# Antibody Fv substitutions against a bacterial PadR C-terminal domain-containing protein

The target is the bacterial transcription regulator PadR C-terminal domain-containing protein.

Target sequence: MALSWQARPGIFQQQLERRRTFLQTELHREKETLRSILEEVGHAHHEAVWMVSLMIEQFRVELRWLGTLKRELPLRATARHPNYAPGQCL

Starting Fv, with VH and VL each numbered sequentially: VH: EVQLQQSGGELAKPGASVKMSCKSSGYGFSDRIMHWAKQAAGAGLEWIGYILPIVSLTAYNAAFKGKATLAADKSSSTAYMAAAALTSEDSAVYYCARQDIQRVEYWGQGTTLTVSS VL: DVLMTQAPLTLPVSLGDQASISCRSSQAILNSNGITFLEWYLQKPGQSPALLIYKVSNRASGVPDRFSGSGSGTDFTLKISRVEAEDLGVYYCFQMHGTPYTFGGGTKLEIK

Structure prediction before any mutation:
């Protein structure tokens, strides 16, 4: 039975990577949606363009935060647990 | 009135990179598509791609993917095109053109790029 | 890709003549909203392209009424009812139906 952070090292990293991959896929889809709207409407001054642009910005914000988290968590684990080797567990 | 002012002509050697600019005066830069086109000497117009500045959404002609990179700076109302790994075939006049509601109406004066060995 | 084929490549005229320039697309360019994003430009010697016609038949602001556009599907035409010296240059059609957007090869309007 694994009841400690040492018994499951990388499950949290796997969850972060799954979320990141999902968001990248959704961002790609929304960009393609925006391109399709621009081709259909023929200009960018339209409510649908603004709504999809908001979604794109929201995905970008979360992706930037996940990038920060991926960089910072190993450093925090090392700093809080002096004998803890980097990358073993978040 | 919208005016597009492009950067000055460029002389480059093969293998170099260049970045040219297109400054838009007036309003509406962020939510208007900016197109880029190439015209080699004595040739017709070739569409490179566009950028929508509000979210930096780009679309490229496949012939220019990996060659051209489009960018925009909303705070200065300026669009940019960078071209890398230059060859003599990249020698051309490059235009920016701004789309206004369902038509591409405003054109820059062009930037001449000369790539010489 | 949508190919745009212009004819003729060179069109010699006398001043006052009617001129007609053809643009044919390799596939129909009608958007699902019923709009055809087809434009015509004139590029005078040493100048940037200037918009003449948008959405097949609409004249841009300041374009004289001697210019007219027509067509549908794959076949489009620009007509000049009476050619003036200021009309000389290269004419391009341009489609924004789907990426990559494409120009026609150009038609040079020149004096006989």

All structures and binding outcomes here are computed predictions, and none comes from an experiment.

Mutant 1. Once VH Q99->Y is in the sequence, predicted affinity is lower than in the starting design. VH Q99, in CDR-H3, hydrogen-bonds to the backbone of G42 in a target loop. The mutant cannot be placed reliably on the target, perhaps because a rigid ring cannot reach that backbone as the flexible amide does. Glutamine stays.

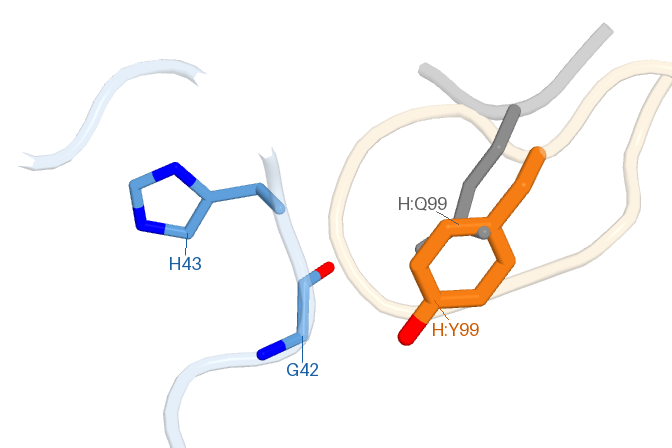
VH Q99->Y beside target G42 and H43, with the old side chain gray, the new one orange and target residues blue. Each close-up shows one of several predicted models, with close polar atoms joined by dashes; the description keeps to bonds found in a majority of the models.

Mutant 2. The binder with VH R32->K/VL H97->E/VL Y101->F is expected to bind less avidly than the starting design. VH R32, in CDR-H1, lies against target H45 and hydrogen-bonds to it, while both CDR-L3 residues graze target E39. A glutamate near E39 could be repelled, but the mutant's pose is uncertain and no substitution can be singled out. None is kept.

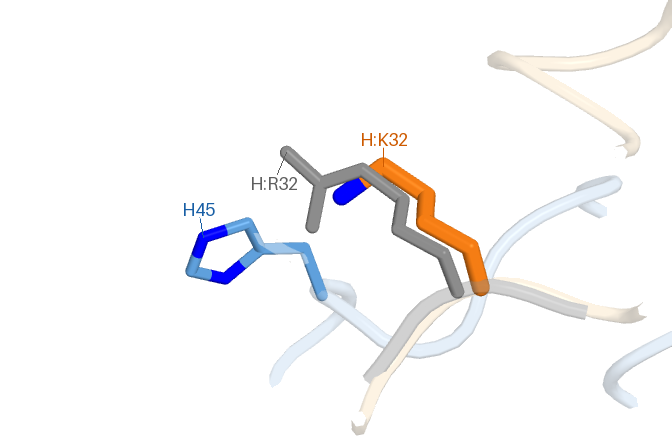
VH R32->K beside target H45.

Mutant 3. VH R32->T probably makes a better binder, according to the prediction. The short threonine gives up the arginine's hold on target H45 and finds no consistent partner. VH V55 also loses target I56, and VH I101 and Q102 ease away from target H43. These losses do not explain the gain, though they suggest that the arginine's hydrogen bond is dispensable. This becomes the best design so far.

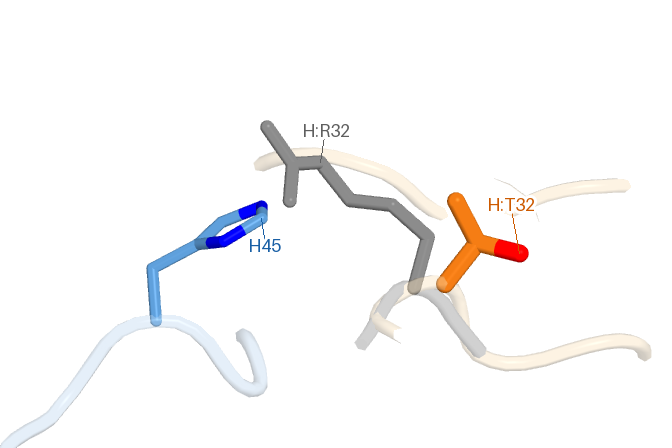
VH R32->T near target H45.

Mutant 4. Carrying VL G98->I, the binder is predicted to attach about as firmly as the best design so far. In CDR-L3, the glycine only brushes target E39, whereas isoleucine rests against it. VL N31 trades a backbone hydrogen bond at target E39 for one at E40, and VH L52 loses target L38. Extra hydrocarbon beside an acidic residue appears to bring no net benefit, and glycine stays.

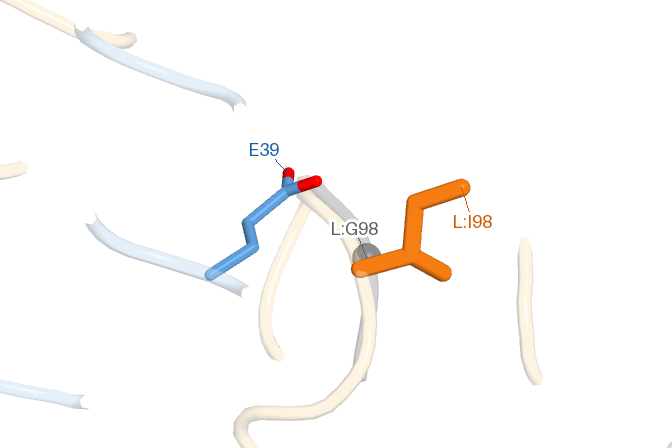
VL G98->I beside target E39.

Mutant 5. From what the model says, VL Y101->K likely has little effect on binding. Lysine replaces the tyrosine's packing against target E39 with a salt bridge, and VH gains contacts with target L34, H43 and I56. However, VL T99 loses its hydrogen bonds to E39, and VL F37 loses target V41. The charge pair may simply replace existing interactions, and it is not adopted.

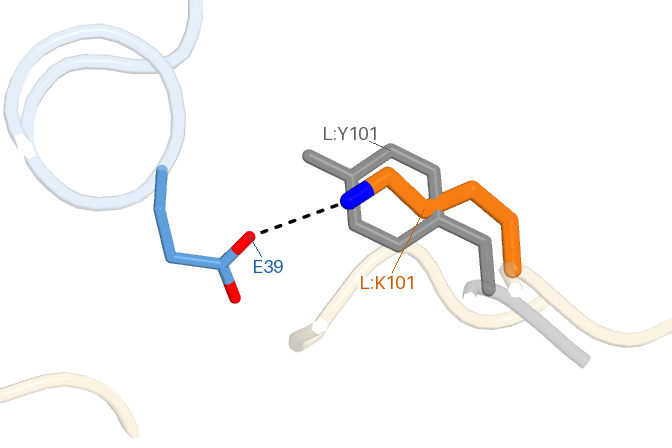
VL Y101->K beside target E39.

Mutant 6. With VL S32->F/VL F37->Y in CDR-L1, computed affinity is essentially unchanged. Phenylalanine at VL 32 bonds to target E40 through its backbone, in place of the serine's side-chain bond. Tyrosine at VL 37 hydrogen-bonds to the backbone of target E40 and V41, and its ring lies against E40 and G42 instead of V41 and G42. Gains and losses may balance, and neither substitution is kept.

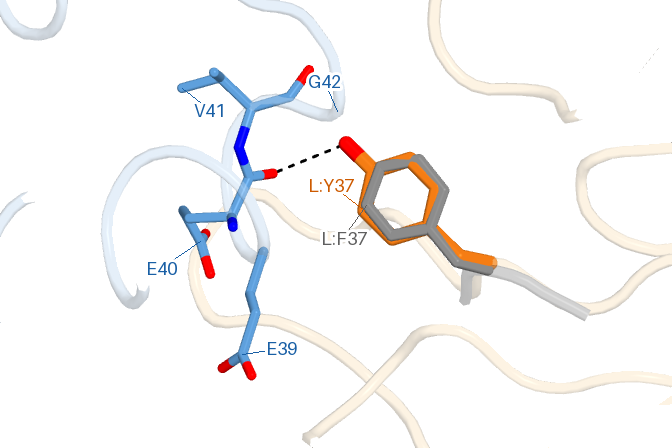
VL F37->Y with target E39, E40, V41 and G42.

Mutant 7. The binder with VH V55->S/VL T99->Y is expected to bind about as avidly as the best design so far. In CDR-H2, serine loses the valine's contact with target E57 but keeps S53 and the main-chain hydrogen bond to R60. In CDR-L3, tyrosine exchanges the threonine's hydrogen bonds to target E39 for packing against R35 and E39 and a bond to the R35 backbone. VL G98 gains a backbone bond to E39, while VL Y101 loses touch with it. The effects may offset each other, and the pair is set aside.

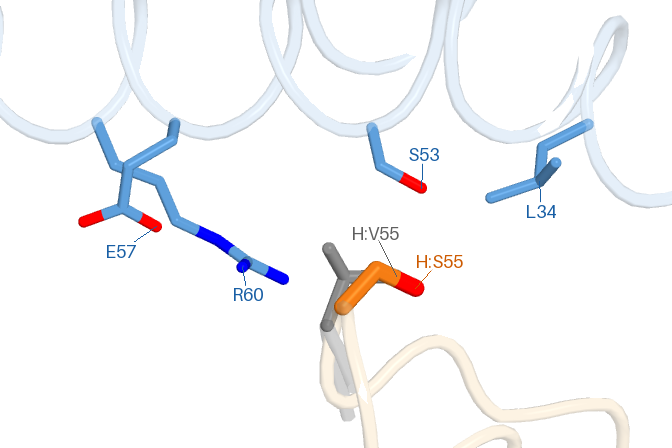
VH V55->S with target L34, S53, E57 and R60.

Mutant 8. VH V55->I/VL G98->R is predicted to be a probable improvement in binding. The extra carbon of isoleucine reaches I56 on the target helix while preserving the contacts with S53, E57 and R60. Arginine complements the charge of target E39 but only skims it, although VL N31 gains packing and a backbone hydrogen bond at target E40. Fuller hydrophobic contact and favorable charge are both plausible causes. Both substitutions enter the best design so far.

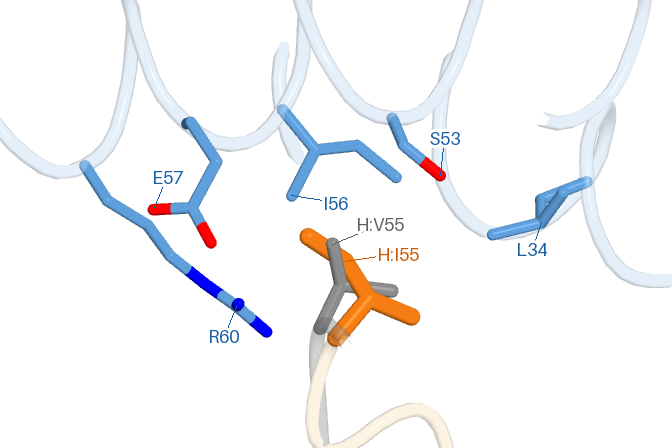
VH V55->I with target L34, S53, I56, E57 and R60.

Mutant 9. Carrying VH D31->W, the binder should attach with roughly equal firmness in the model. The CDR-H1 aspartate touches target H45, whereas the larger indole reaches target W50. Meanwhile, VH L52 loses target L38, and VL N31 loses its bond to the backbone of target E39. The aromatic contact may only compensate for these losses, and the mutant is not adopted.

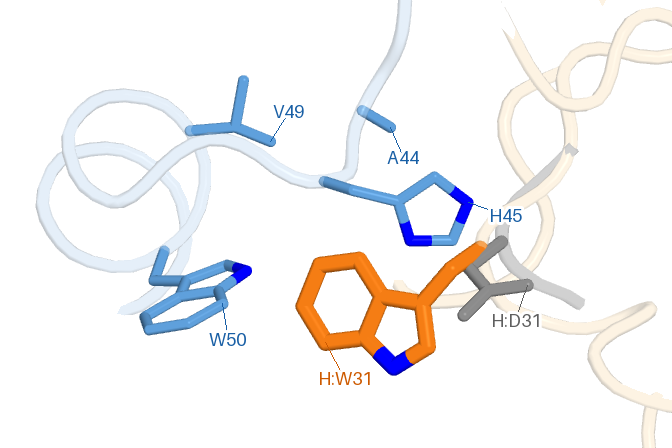
VH D31->W with target A44, H45, V49 and W50.

Mutant 10. The model indicates that VH D31->W/VH L57->F/VH I101->G likely enhances binding. Tryptophan again meets target W50. In CDR-H2, phenylalanine keeps the leucine's contacts with target K31, L34 and R35 and extends to L38, a helical face whose leucines and long aliphatic stems suit a broad ring. VH 101 remains marginal as glycine. VL T99 gains target R35, VH I33 shifts from target L38 to H43, and VH L52 loses target L38 and A44. Since the tryptophan alone is neutral, the gain probably needs at least one of the other substitutions. All three pass into the best design so far.

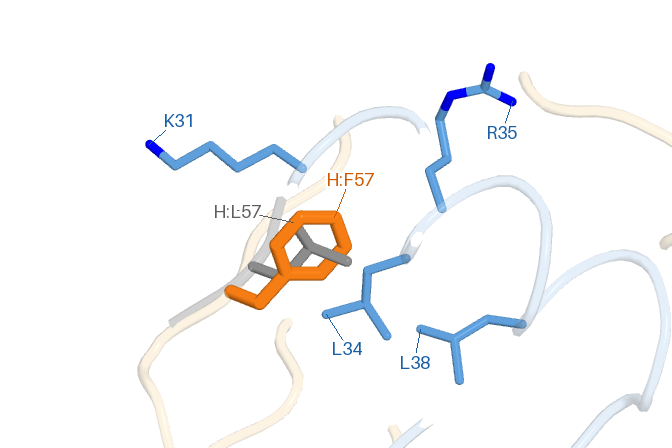
VH L57->F with target K31, L34, R35 and L38.

Mutant 11. Once VH Y50->D/VH I55->Y/VL N31->Y is introduced, predicted affinity is far lower. In the parent, VH Y50 covers target L38, VH I55 fits against target S53, I56 and E57, and VL N31 hydrogen-bonds to the backbone of target E39 and E40. No dependable pose emerges for the mutant. A charge beside leucine, crowding at the helix or loss of the amide could each be responsible, and all are discarded.

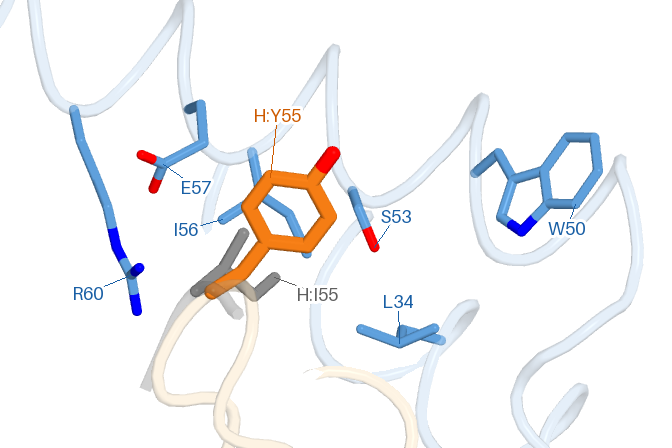
VH I55->Y, laid onto the earlier design's pose, with target L34, W50, S53, I56, E57 and R60.

Mutant 12. The binder with VH I33->L/VH I55->V/VL T99->F is expected to bind much less avidly than the best design so far. Leucine at VH 33 contacts target L38 instead of H43, and valine falls short of target I56. Phenylalanine retains packing against target R35 and a main-chain bond to E39, but lacks the hydroxyl that bonds to both. Losing those polar links may matter, since the tyrosine tolerated in mutant 7 still forms a side-chain hydrogen bond. The causes cannot be separated, and nothing is carried forward.

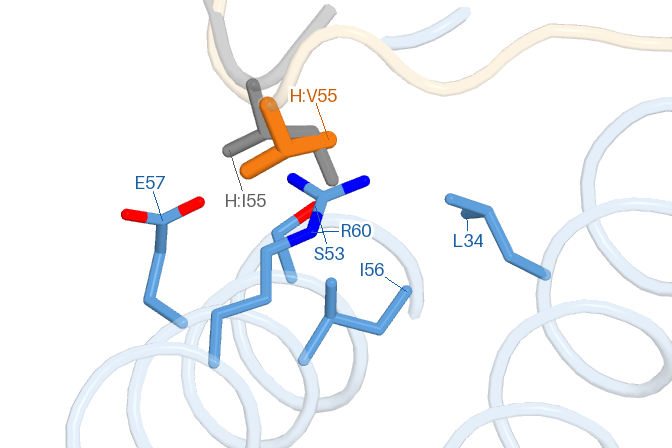
VH I55->V with target L34, S53, I56, E57 and R60.

Mutant 13. VL F37->N probably gives a worse binder, by computation. The phenyl ring covers target V41 and G42, where a helix runs into a loop, whereas the small polar asparagine only grazes E39 and G42. VH I33, VL N33 and VL Y101 also lose contacts with target H43, E40 and E39, respectively. With tyrosine tolerated in mutant 6, this suggests a need for a large ring. Phenylalanine stays.

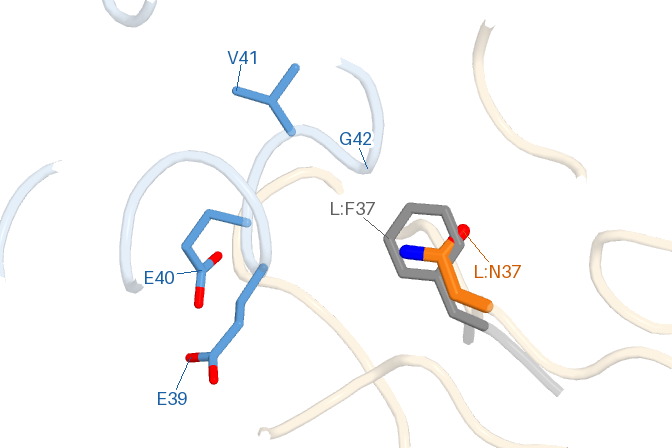
VL F37->N with target E39, E40, V41 and G42.

Mutant 14. Carrying VH G101->I, the binder is predicted to attach about as firmly as before. Both the glycine and the restored isoleucine make only glancing contact with target G42 and H43. This CDR-H3 side chain therefore seems to matter little, which points to VH F57, possibly together with VH W31, as the source of the gain in mutant 10. Glycine is retained.

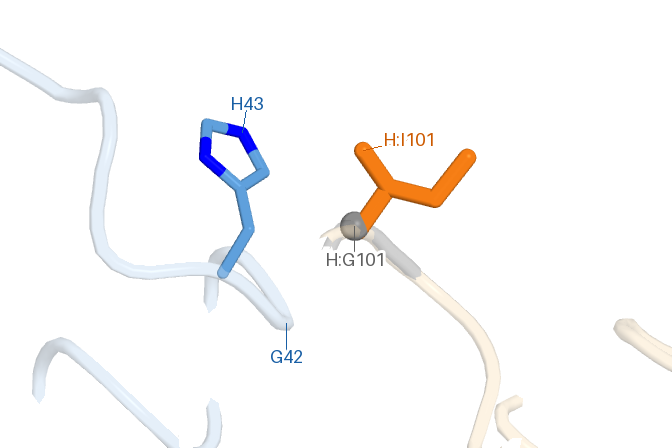
VH G101->I near target G42 and H43.

Mutant 15. According to the model, VH W31->N/VH I33->W/VL M96->Y likely diminishes binding sharply. Before substitution, VH W31 touches target W50, VH I33 touches target H43, and VL M96 lies at the fringe of target E39. The mutant has no trustworthy placement. Since aspartate and tryptophan perform alike at VH 31, crowding by the new rings at VH 33 or VL 96 is the more plausible cause, though neither is tested alone. None is kept.

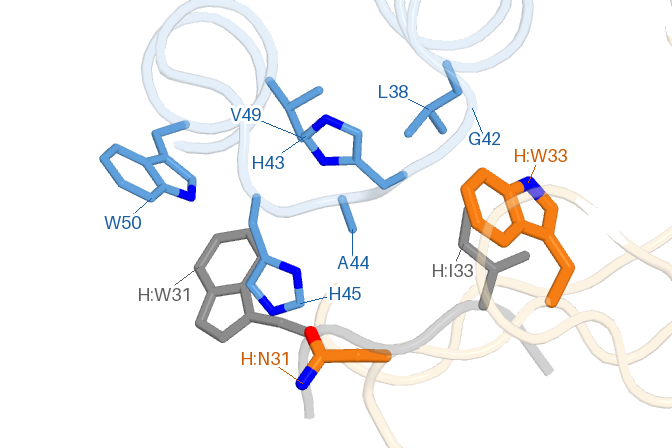
VH I33->W/VH W31->N with target L38, the G42 to H45 loop, V49 and W50.

Mutant 16. With VH I55->R/VH S56->D/VL N31->K in place, computed affinity is much lower. Arginine gains a salt bridge to target E57 and a hydrogen bond to S53 but abandons I56. Aspartate, like the serine before it, hardly engages target R60. Lysine loses the asparagine's bond to the backbone of target E40, and VL S32 and N33 lose their main-chain bonds to that residue. The new charge pair apparently cannot make up for the lost hydrophobic contact and loosened CDR-L1. The mutant is dropped.

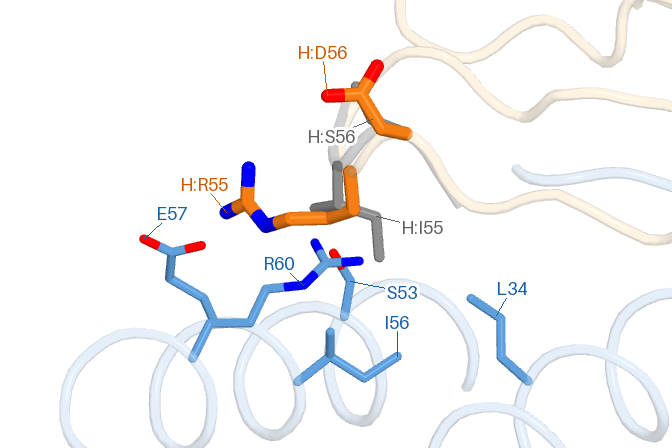
VH I55->R/VH S56->D with target L34, S53, I56, E57 and R60.

Mutant 17. The binder with VH I55->V/VL N33->D is expected to bind far less avidly than the best design so far. Valine again misses target I56. VL N33 hydrogen-bonds with target E40, but aspartate holds no lasting contact, and VL T99 also loses target R35. Aspartate lacks the amide donor and may be repelled by the glutamate. Because earlier designs accommodate valine, the aspartate is the stronger suspect, but it is not isolated. Neither substitution is kept.

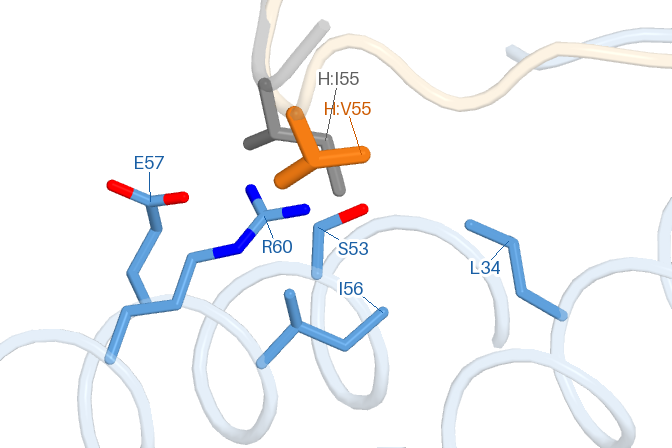
VH I55->V with target L34, S53, I56, E57 and R60.

The best design overall is mutant 10, which carries VH D31->W/VH R32->T/VH V55->I/VH L57->F/VH I101->G/VL G98->R. It has a confidently modelled interface and is predicted to bind far better than the starting design.

Final sequence: VH: EVQLQQSGGELAKPGASVKMSCKSSGYGFSWTIMHWAKQAAGAGLEWIGYILPIISFTAYNAAFKGKATLAADKSSSTAYMAAAALTSEDSAVYYCARQDGQRVEYWGQGTTLTVSS VL: DVLMTQAPLTLPVSLGDQASISCRSSQAILNSNGITFLEWYLQKPGQSPALLIYKVSNRASGVPDRFSGSGSGTDFTLKISRVEAEDLGVYYCFQMHRTPYTFGGGTKLEIK

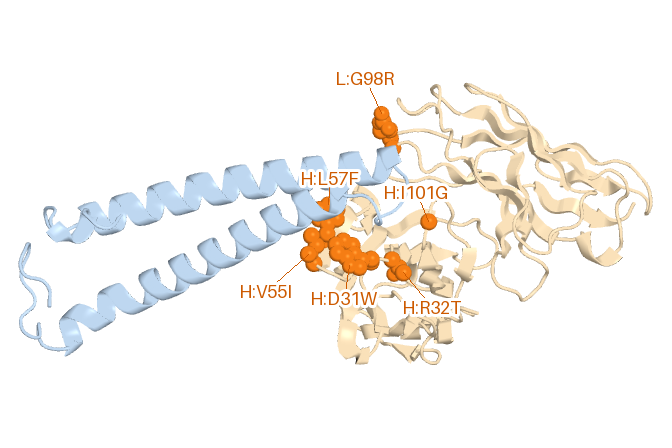
The final complex, with the target pale blue, the binder pale orange and side chains that differ from the start as orange spheres.

Against the target's helices, the predictions favor hydrophobic side chains in CDR-H2: phenylalanine at VH 57 across target K31, L34, R35 and L38, tyrosine at VH 50 on L38, and isoleucine at VH 55, which reaches I56 while its backbone bonds to R60. These preferences rest on combined substitutions. Along the target's V41 to H45 stretch, they favor glutamine at VH 99 and an aromatic ring at VL 37, supported by hydrogen bonds from VH D100 and Q102. Threonine is preferred to arginine at VH 32, while VH 31 and 101 appear permissive.

Around target E39 and E40, the predictions favor neutral hydrogen-bonding residues, namely VL N31, N33 and T99, the last also engaging target R35. Arginine at VL 98 is compatible, but salt bridges to target E39 or E57 accompany no predicted gain. The substitutions to avoid are tyrosine at VH 99 and asparagine at VL 37 and, less certainly, acidic residues at VH 50 or VL 33, bulky or charged residues at VH 55 or VL 31, large rings at VH 33 or VL 96, and loss of the hydroxyl at VL 99.